# Interface edits in a nanobody against a bacterial Rid family detoxifying hydrolase

Target, a bacterial Rid family detoxifying hydrolase: MKEIMHSTYAHTPVGPYSLAVKAGSLIFMSGQIAPAATGANLYEAQTRAILNTIQSILHSWQLTMDNILKATIFLTDMNQFSVVNDVYASFFPTTPPARSCVEVSSLPKDSKVEIEVIVTAE

Starting nanobody (both chains are numbered sequentially): QVQLQESGGGLVQAGGSLRLSCAVSGITVSYVNMYWYRQAPGKQRELVAIIFGDGYIYYADSAKGRFTISRDNTKNTVYLQMDNLKPEDTAVYYCNAALGIDKYWGQGTQVTVSS

Predicted starting complex, target first:
Amino acid sequence: MKEIMHSTYAHTPVGPYSLAVKAGSLIFMSGQIAPAATGANLYEAQTRAILNTIQSILHSWQLTMDNILKATIFLTDMNQFSVVNDVYASFFPTTPPARSCVEVSSLPKDSKVEIEVIVTAE
Amino acid sequence: QVQLQESGGGLVQAGGSLRLSCAVSGITVSYVNMYWYRQAPGKQRELVAIIFGDGYIYYADSAKGRFTISRDNTKNTVYLQMDNLKPEDTAVYYCNAALGIDKYWGQGTQVTVSS
């Protein structure tokens, strides 16, 4: 059965989508963005802010980053891949999830990075 | 509900020090990205420092070497230690929490540095 998941650490959806949907042991999380994150490099800052948000959402469900099965990274400039990857790697020091990384023309709110994850509740 | 309350501002002579505090309720400071900003009269608000949920720290150039951001998870509080203050540091200082696209701000605390 489809279950709608909620977390204090996520913004309230403002359109026709849920933060996450659980079916059986699988949780499908909407793509996360952090357009307010700043720093010397926006790709670094947004990637770090997004992964911290995902971790906090998972923690509110008594899960960890190790429960992530698949991560999909969307970025607006593939030349920034190494910056994004260095931050990403720091959140998965042992058993990283399956991954895709793709360049897109644009992301919501002029974001540079968006990350979506599929998670196991087991 | 998320609430942020800054304190510790005041009047200080150039070369002096202040420690600002941001008490947070409704969220856990180690689970979010916490920011210090400042706004001088007639100027745009500018970033001072960031402490990310994972503990990574960033300083703006104007703060580097003089200011130290930190947090105390047991008190759910973020700090800004400001040393070697200059008249140019005179501003209202704000703490901020960002969760995705949502931002939460405190009311600010005034810092005035006399020459």

All structures and effects on binding described here are computational predictions, not measurements.

1. Tyr31His/Asn33Tyr is expected to weaken the complex relative to the starting design. In the binder's CDR1, Tyr31 lies against target Tyr9, Ser56 and His59, with hydrogen bonds to the last two, while binder Asn33 touches target Ala49. The mutant shrinks one side chain and enlarges the other. It cannot be placed reliably on the target, and neither edit can be blamed alone.

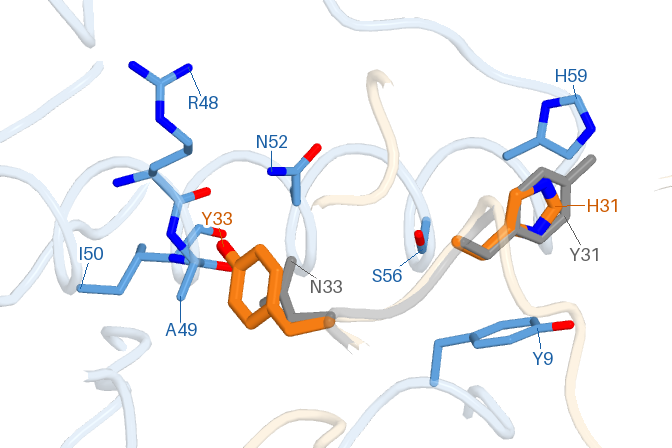
Tyr31His/Asn33Tyr overlaid on the earlier pose, with old side chains in gray, new ones in orange and target residues, including Tyr9, Ala49, Ser56 and His59, in blue. Throughout, dashed lines are the polar contacts of just the one model drawn; the description keeps to bonds found in a majority of the models.

2. The Thr28Met/Asp54Val mutant is predicted to bind less avidly than the starting design. Binder Thr28 hydrogen-bonds to target Tyr9, and Asp54 in CDR2 forms a salt bridge with target Arg48 while contacting Asn52 and Phe91. Hydrophobic replacements would forfeit the polar side-chain interactions, a possible cause that remains unconfirmed because the mutant's pose is uncertain.

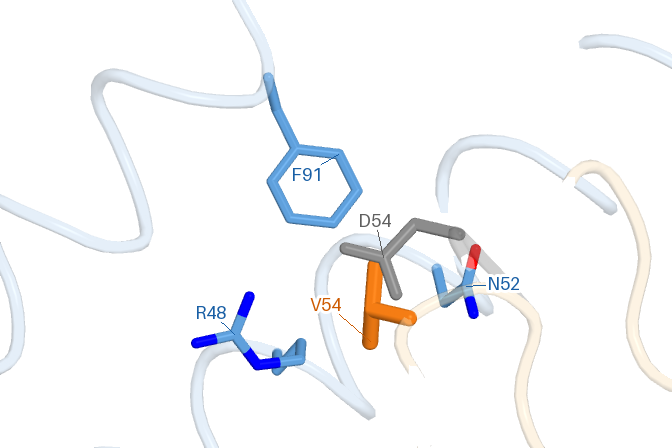
Asp54Val with target Arg48, Asn52 and Phe91.

3. For Tyr56Met/Tyr58Pro, the prediction is impaired binding. In the starting CDR2, Tyr56 rests on target Arg48, and binder Tyr58 covers target Gly39 and Ala40. No dependable pose emerges for the mutant. Both aromatic rings are gone, and proline may also distort the binder's backbone.

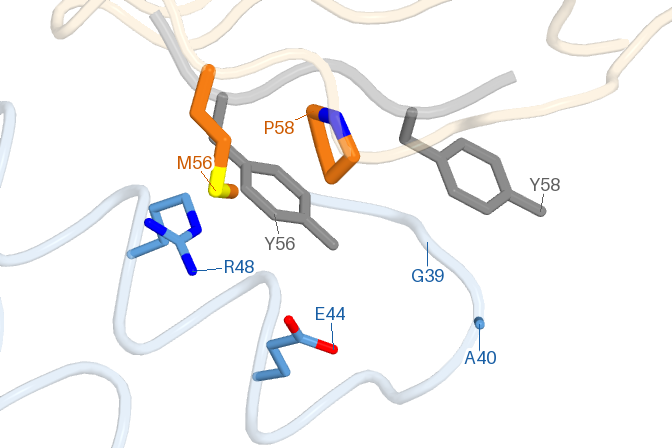
Tyr56Met/Tyr58Pro overlaid on the earlier pose, with target Gly39, Ala40, Glu44 and Arg48.

4. Incorporating Tyr31Gly is expected to reduce affinity. Glycine leaves no side chain to lie against target Tyr9, Ser56 and His59, and it may make CDR1 more flexible. The new contacts are unresolved, but this single edit suggests that the interface relies on some bulk at binder position 31.

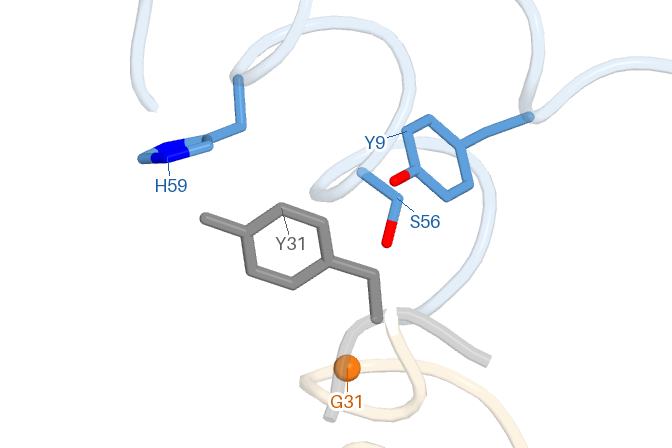
Tyr31Gly overlaid on the earlier pose, with target Tyr9, Ser56 and His59.

5. Tyr56Leu is predicted to weaken the complex. The binder's tyrosine offers target Arg48 a flat aromatic face, generally a good partner for arginine, whereas leucine is branched and aliphatic. Hydrophobicity alone therefore seems insufficient here, although there is no trustworthy pose in which to check this.

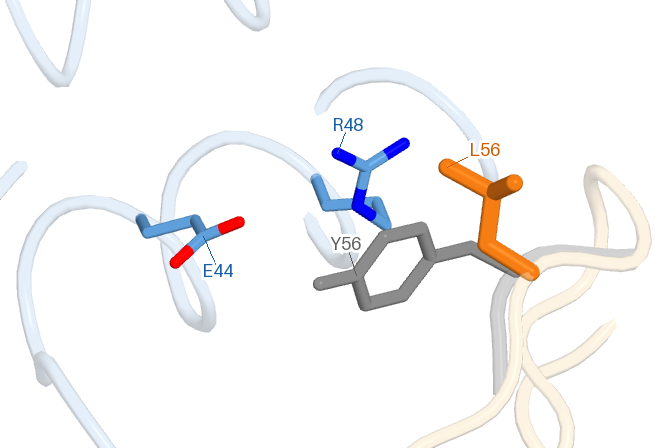
Tyr56Leu overlaid on the earlier pose, with target Glu44 and Arg48.

6. The Asn33Lys/Asp54Ser mutant is expected to bind less avidly than the starting design, which remains the best design so far. Serine removes the charge that pairs with target Arg48, and lysine puts a long, positive side chain where binder Asn33 meets target Ala49. The shift toward positive charge may suit this helix poorly, but the edits are not separated and the mutant's placement is unreliable.

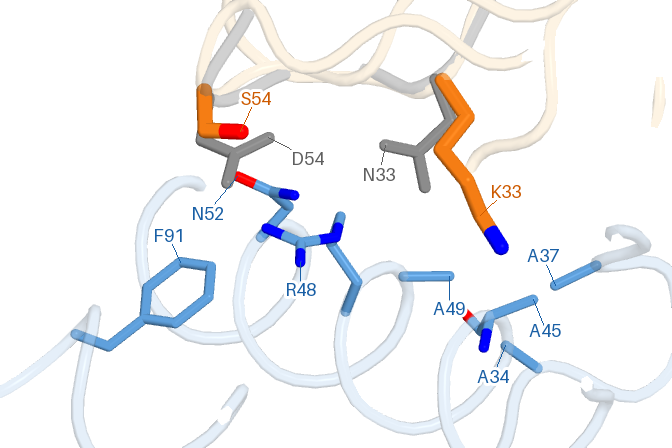
Asn33Lys/Asp54Ser overlaid on the earlier pose, with target residues including Arg48, Ala49, Asn52 and Phe91.

7. For Gly26Leu, modelled binding is essentially unaltered, and the edit is not kept. Gly26 in CDR1 only grazes target Thr8, and leucine finds no consistent partner. The position appears to lie at the rim of the interface, where added bulk gains nothing.

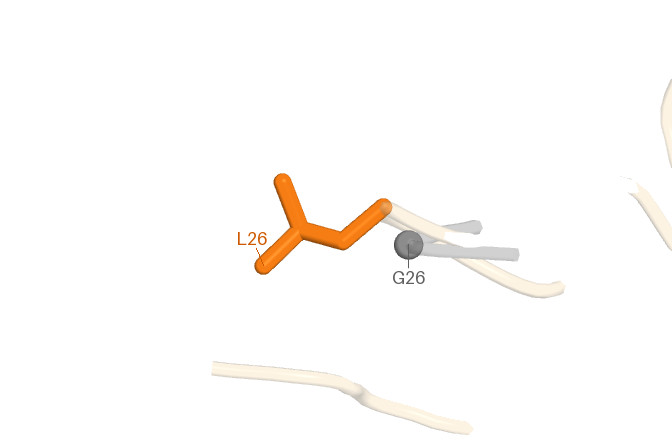
Gly26Leu, with no target residue near enough to be drawn.

8. Incorporating Phe52Tyr/Lys103Gln is predicted to boost affinity greatly, and both edits are carried forward. In CDR2, Tyr52 retains the contacts with target Arg48 and Ala49 but not Ala45. In CDR3, Gln103 touches target Ala36 as lysine did. Elsewhere, binder Asn33 gains a hydrogen bond to the backbone of target Ala49, and binder Asp54 loses its salt bridge, which thus appears dispensable. The added hydroxyl may reseat the binder on the helix, or removing a positive charge may help. Neither edit can be credited alone.

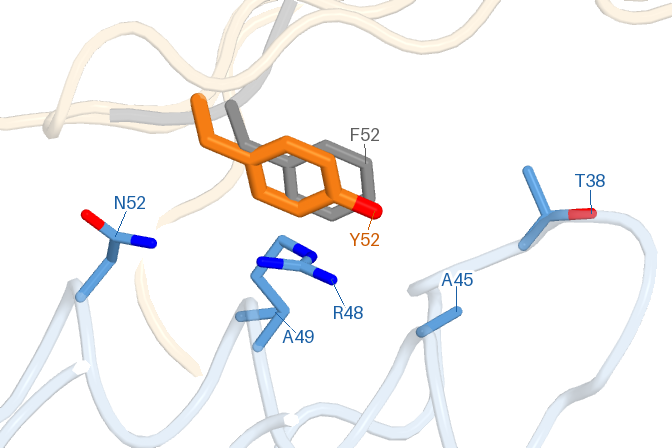
Phe52Tyr with target Thr38, Ala45, Arg48, Ala49 and Asn52.

9. Leu99Ile is expected to strengthen the complex and joins the best design so far. Leucine at this CDR3 position contacts only target Tyr9, while isoleucine also reaches Ala10. The two side chains are the same size, so the gain probably reflects shape, with a branch nearer the backbone fitting this target loop better.

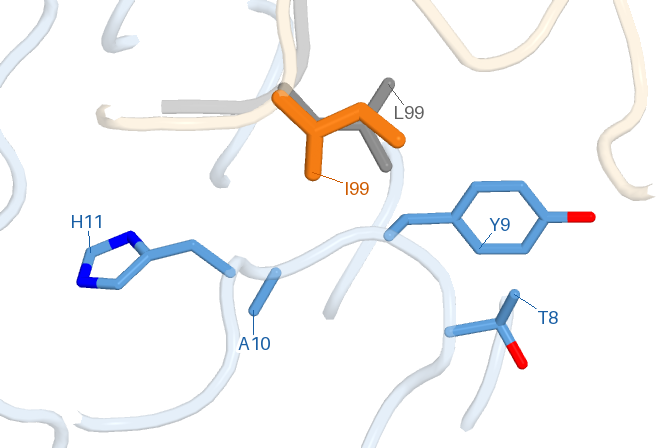
Leu99Ile with target Thr8, Tyr9, Ala10 and His11.

10. The Thr28Val mutant is predicted to bind much as the best design so far does, and threonine stays. Valine replaces the hydroxyl with a methyl group, reducing a hydrogen bond with target Tyr9 to a glancing contact. That bond apparently contributes little.

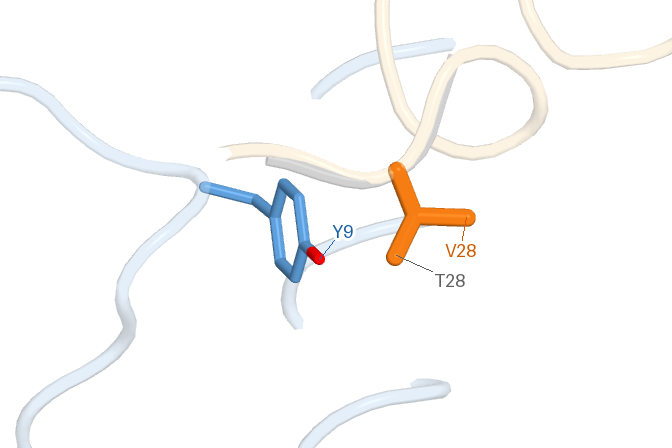
Thr28Val with target Tyr9.

11. For Ile27Trp, the prediction is improved binding, and the edit is retained. Like isoleucine, tryptophan in CDR1 lies against target Tyr9, but it adds a hydrogen bond to the backbone of target Thr8. Binder Thr28 now bonds to target Tyr9 through its backbone instead of its side chain. The indole plausibly helps by combining a broad surface with a hydrogen-bond donor.

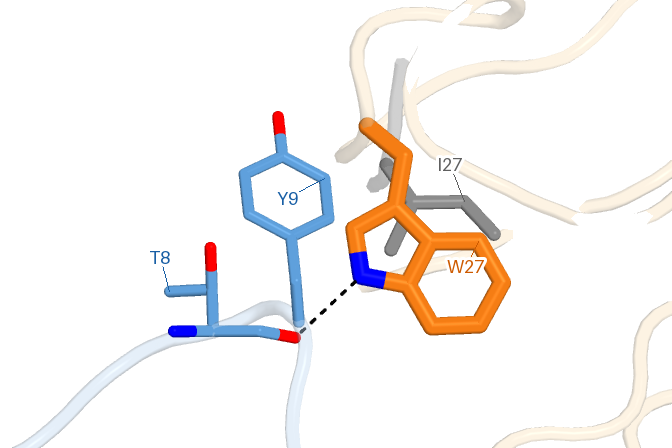
Ile27Trp with target Thr8 and Tyr9.

12. Incorporating Ile99Val is not expected to alter affinity appreciably, so isoleucine remains. The shorter valine loses contact with target Tyr9 but keeps Ala10. Together with the leucine result, this suggests that β-branching and the Ala10 contact matter more here than reaching Tyr9.

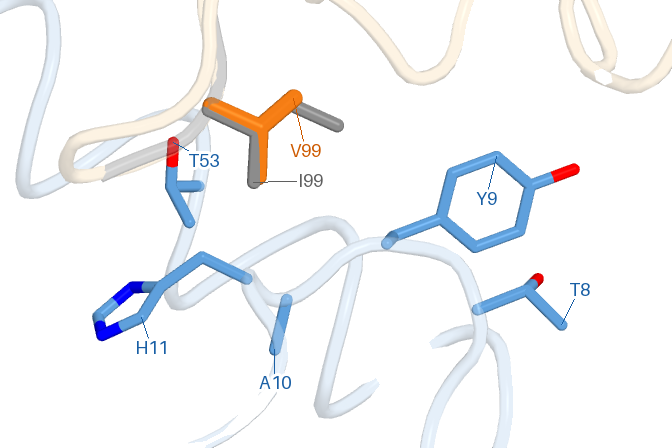
Ile99Val with target Thr8, Tyr9, Ala10, His11 and Thr53.

13. Tyr52Phe/Gln103Glu is expected to weaken the complex and is not adopted. Binder Phe52 still meets target Arg48 and Ala49, and binder Glu103 still meets target Ala36. Hydrogen bonds even appear from binder Asp54 to target Asn52 and from binder Asp102 to the backbone of target Thr12, so the contacts do not explain the decline. The missing hydroxyl, the new negative charge or both could be responsible.

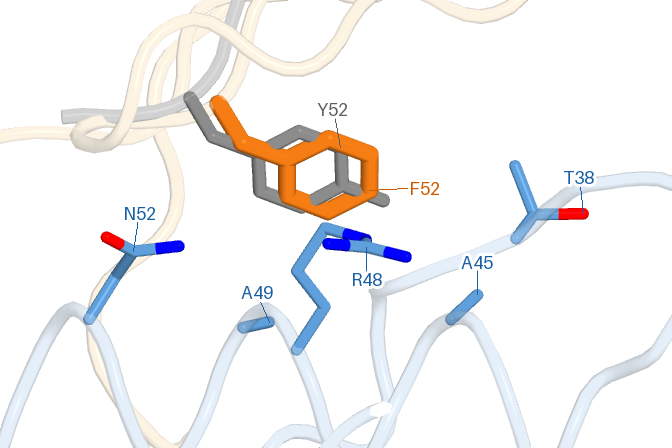
Tyr52Phe with target Thr38, Ala45, Arg48, Ala49 and Asn52.

14. The Val32Ile/Tyr56Trp mutant is predicted to bind less avidly than the best design so far. Both binder positions keep their partners, target Tyr9 for position 32 and target Arg48 for position 56, leaving no evident cause in the contacts. Each edit adds bulk, and either larger side chain may fit less well.

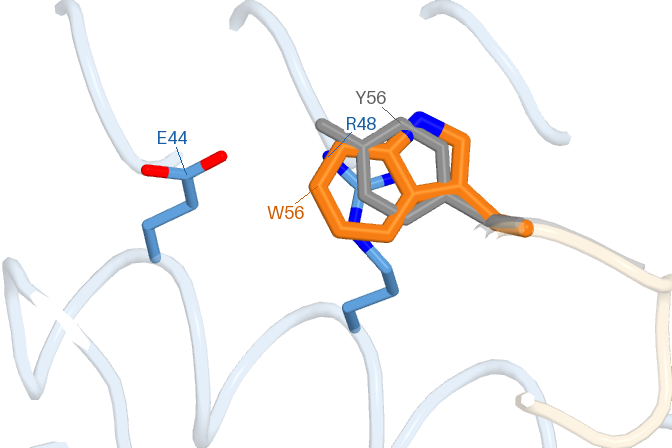
Tyr56Trp with target Glu44 and Arg48.

15. For Trp27Ile/Ile101Val, modelled binding is impaired, and neither edit is kept. Binder Ile27 only brushes target Thr8, losing tryptophan's hydrogen bond and its contact with target Tyr9. In CDR3, Ile101 nestles among target His11, Val14, Ile33, Pro35 and Lys109, whereas valine falls short of Val14 and Lys109. Undoing the earlier gain at position 27 could account for the result, so the cost of the valine is uncertain.

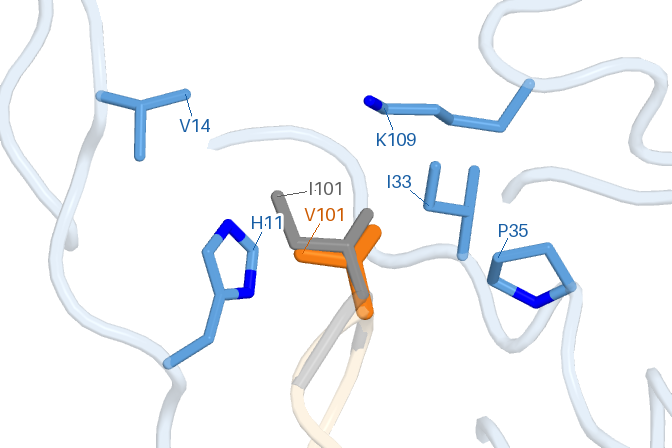
Ile101Val with target His11, Val14, Ile33, Pro35 and Lys109.

16. Incorporating Tyr31Leu is predicted to leave affinity about the same, and tyrosine is retained. Leucine preserves the packing against target Tyr9, Ser56 and His59, as well as the binder's backbone hydrogen bond to Ser56. A sizeable nonpolar side chain appears to be enough, even without an aromatic ring.

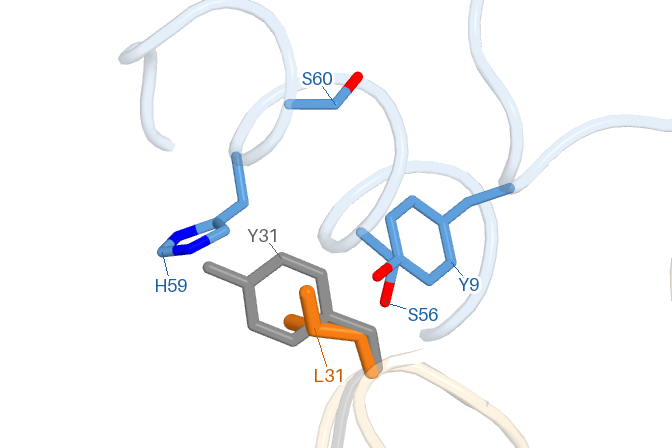
Tyr31Leu with target Tyr9, Ser56, His59 and Ser60.

17. Tyr31Gln is expected to weaken the complex relative to the best design so far. Glutamine still touches target Tyr9 and Ser56 and adds a hydrogen bond to Ser56, but it loses contact with target His59. Alongside the glycine and leucine results, this implies that nonpolar packing extending to His59 is worth more than an extra polar bond.

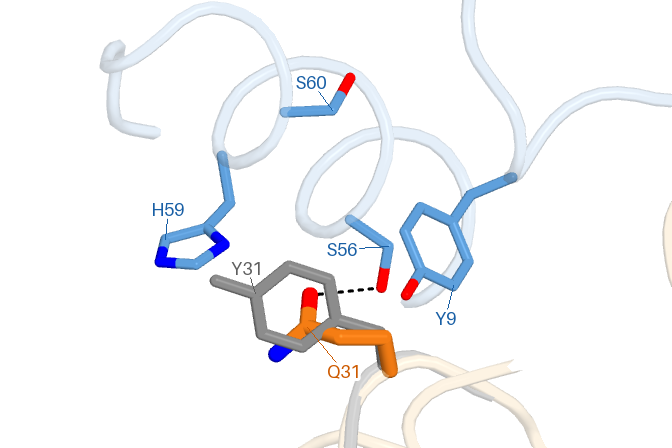
Tyr31Gln with target Tyr9, Ser56, His59 and Ser60.

The best design overall carries Ile27Trp/Phe52Tyr/Leu99Ile/Lys103Gln. Its interface is modelled with confidence, and it is predicted to bind far better than the starting nanobody.

Final sequence: QVQLQESGGGLVQAGGSLRLSCAVSGWTVSYVNMYWYRQAPGKQRELVAIIYGDGYIYYADSAKGRFTISRDNTKNTVYLQMDNLKPEDTAVYYCNAAIGIDQYWGQGTQVTVSS

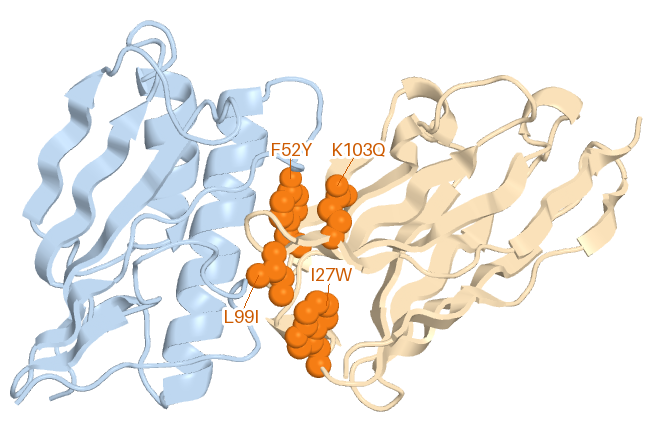
The final complex, with the target in pale blue, the binder in pale orange and the side chains that differ from the start as orange spheres.

Along the target loop from Thr8 to His11, the predictions favor closely fitting hydrophobic side chains. Tryptophan at binder position 27 covers target Tyr9 and bonds to the Thr8 backbone, while isoleucine or valine at binder position 99 reaches target Ala10. Binder position 31 does best with tyrosine or leucine, spanning target Tyr9 and His59, and worse with glycine or glutamine. Binder Ile101 fills a site around target Val14, Ile33 and Pro35, though its contribution is not isolated.

At the target helix bearing Arg48 and Ala49, the predictions favor tyrosines at binder positions 52 and 56, with Tyr52 accompanied by a neutral Gln103 beside target Ala36. Binder Asn33, Asp54 and Tyr58 complete this face with hydrogen bonds, and every paired edit that replaces one of them fares worse. Leucine at position 56 is best avoided, as are the tested pairs that put methionine or tryptophan there, or combine Phe52 with Glu103. Extra bulk at binder position 26 and the hydroxyl at position 28 make little predicted difference.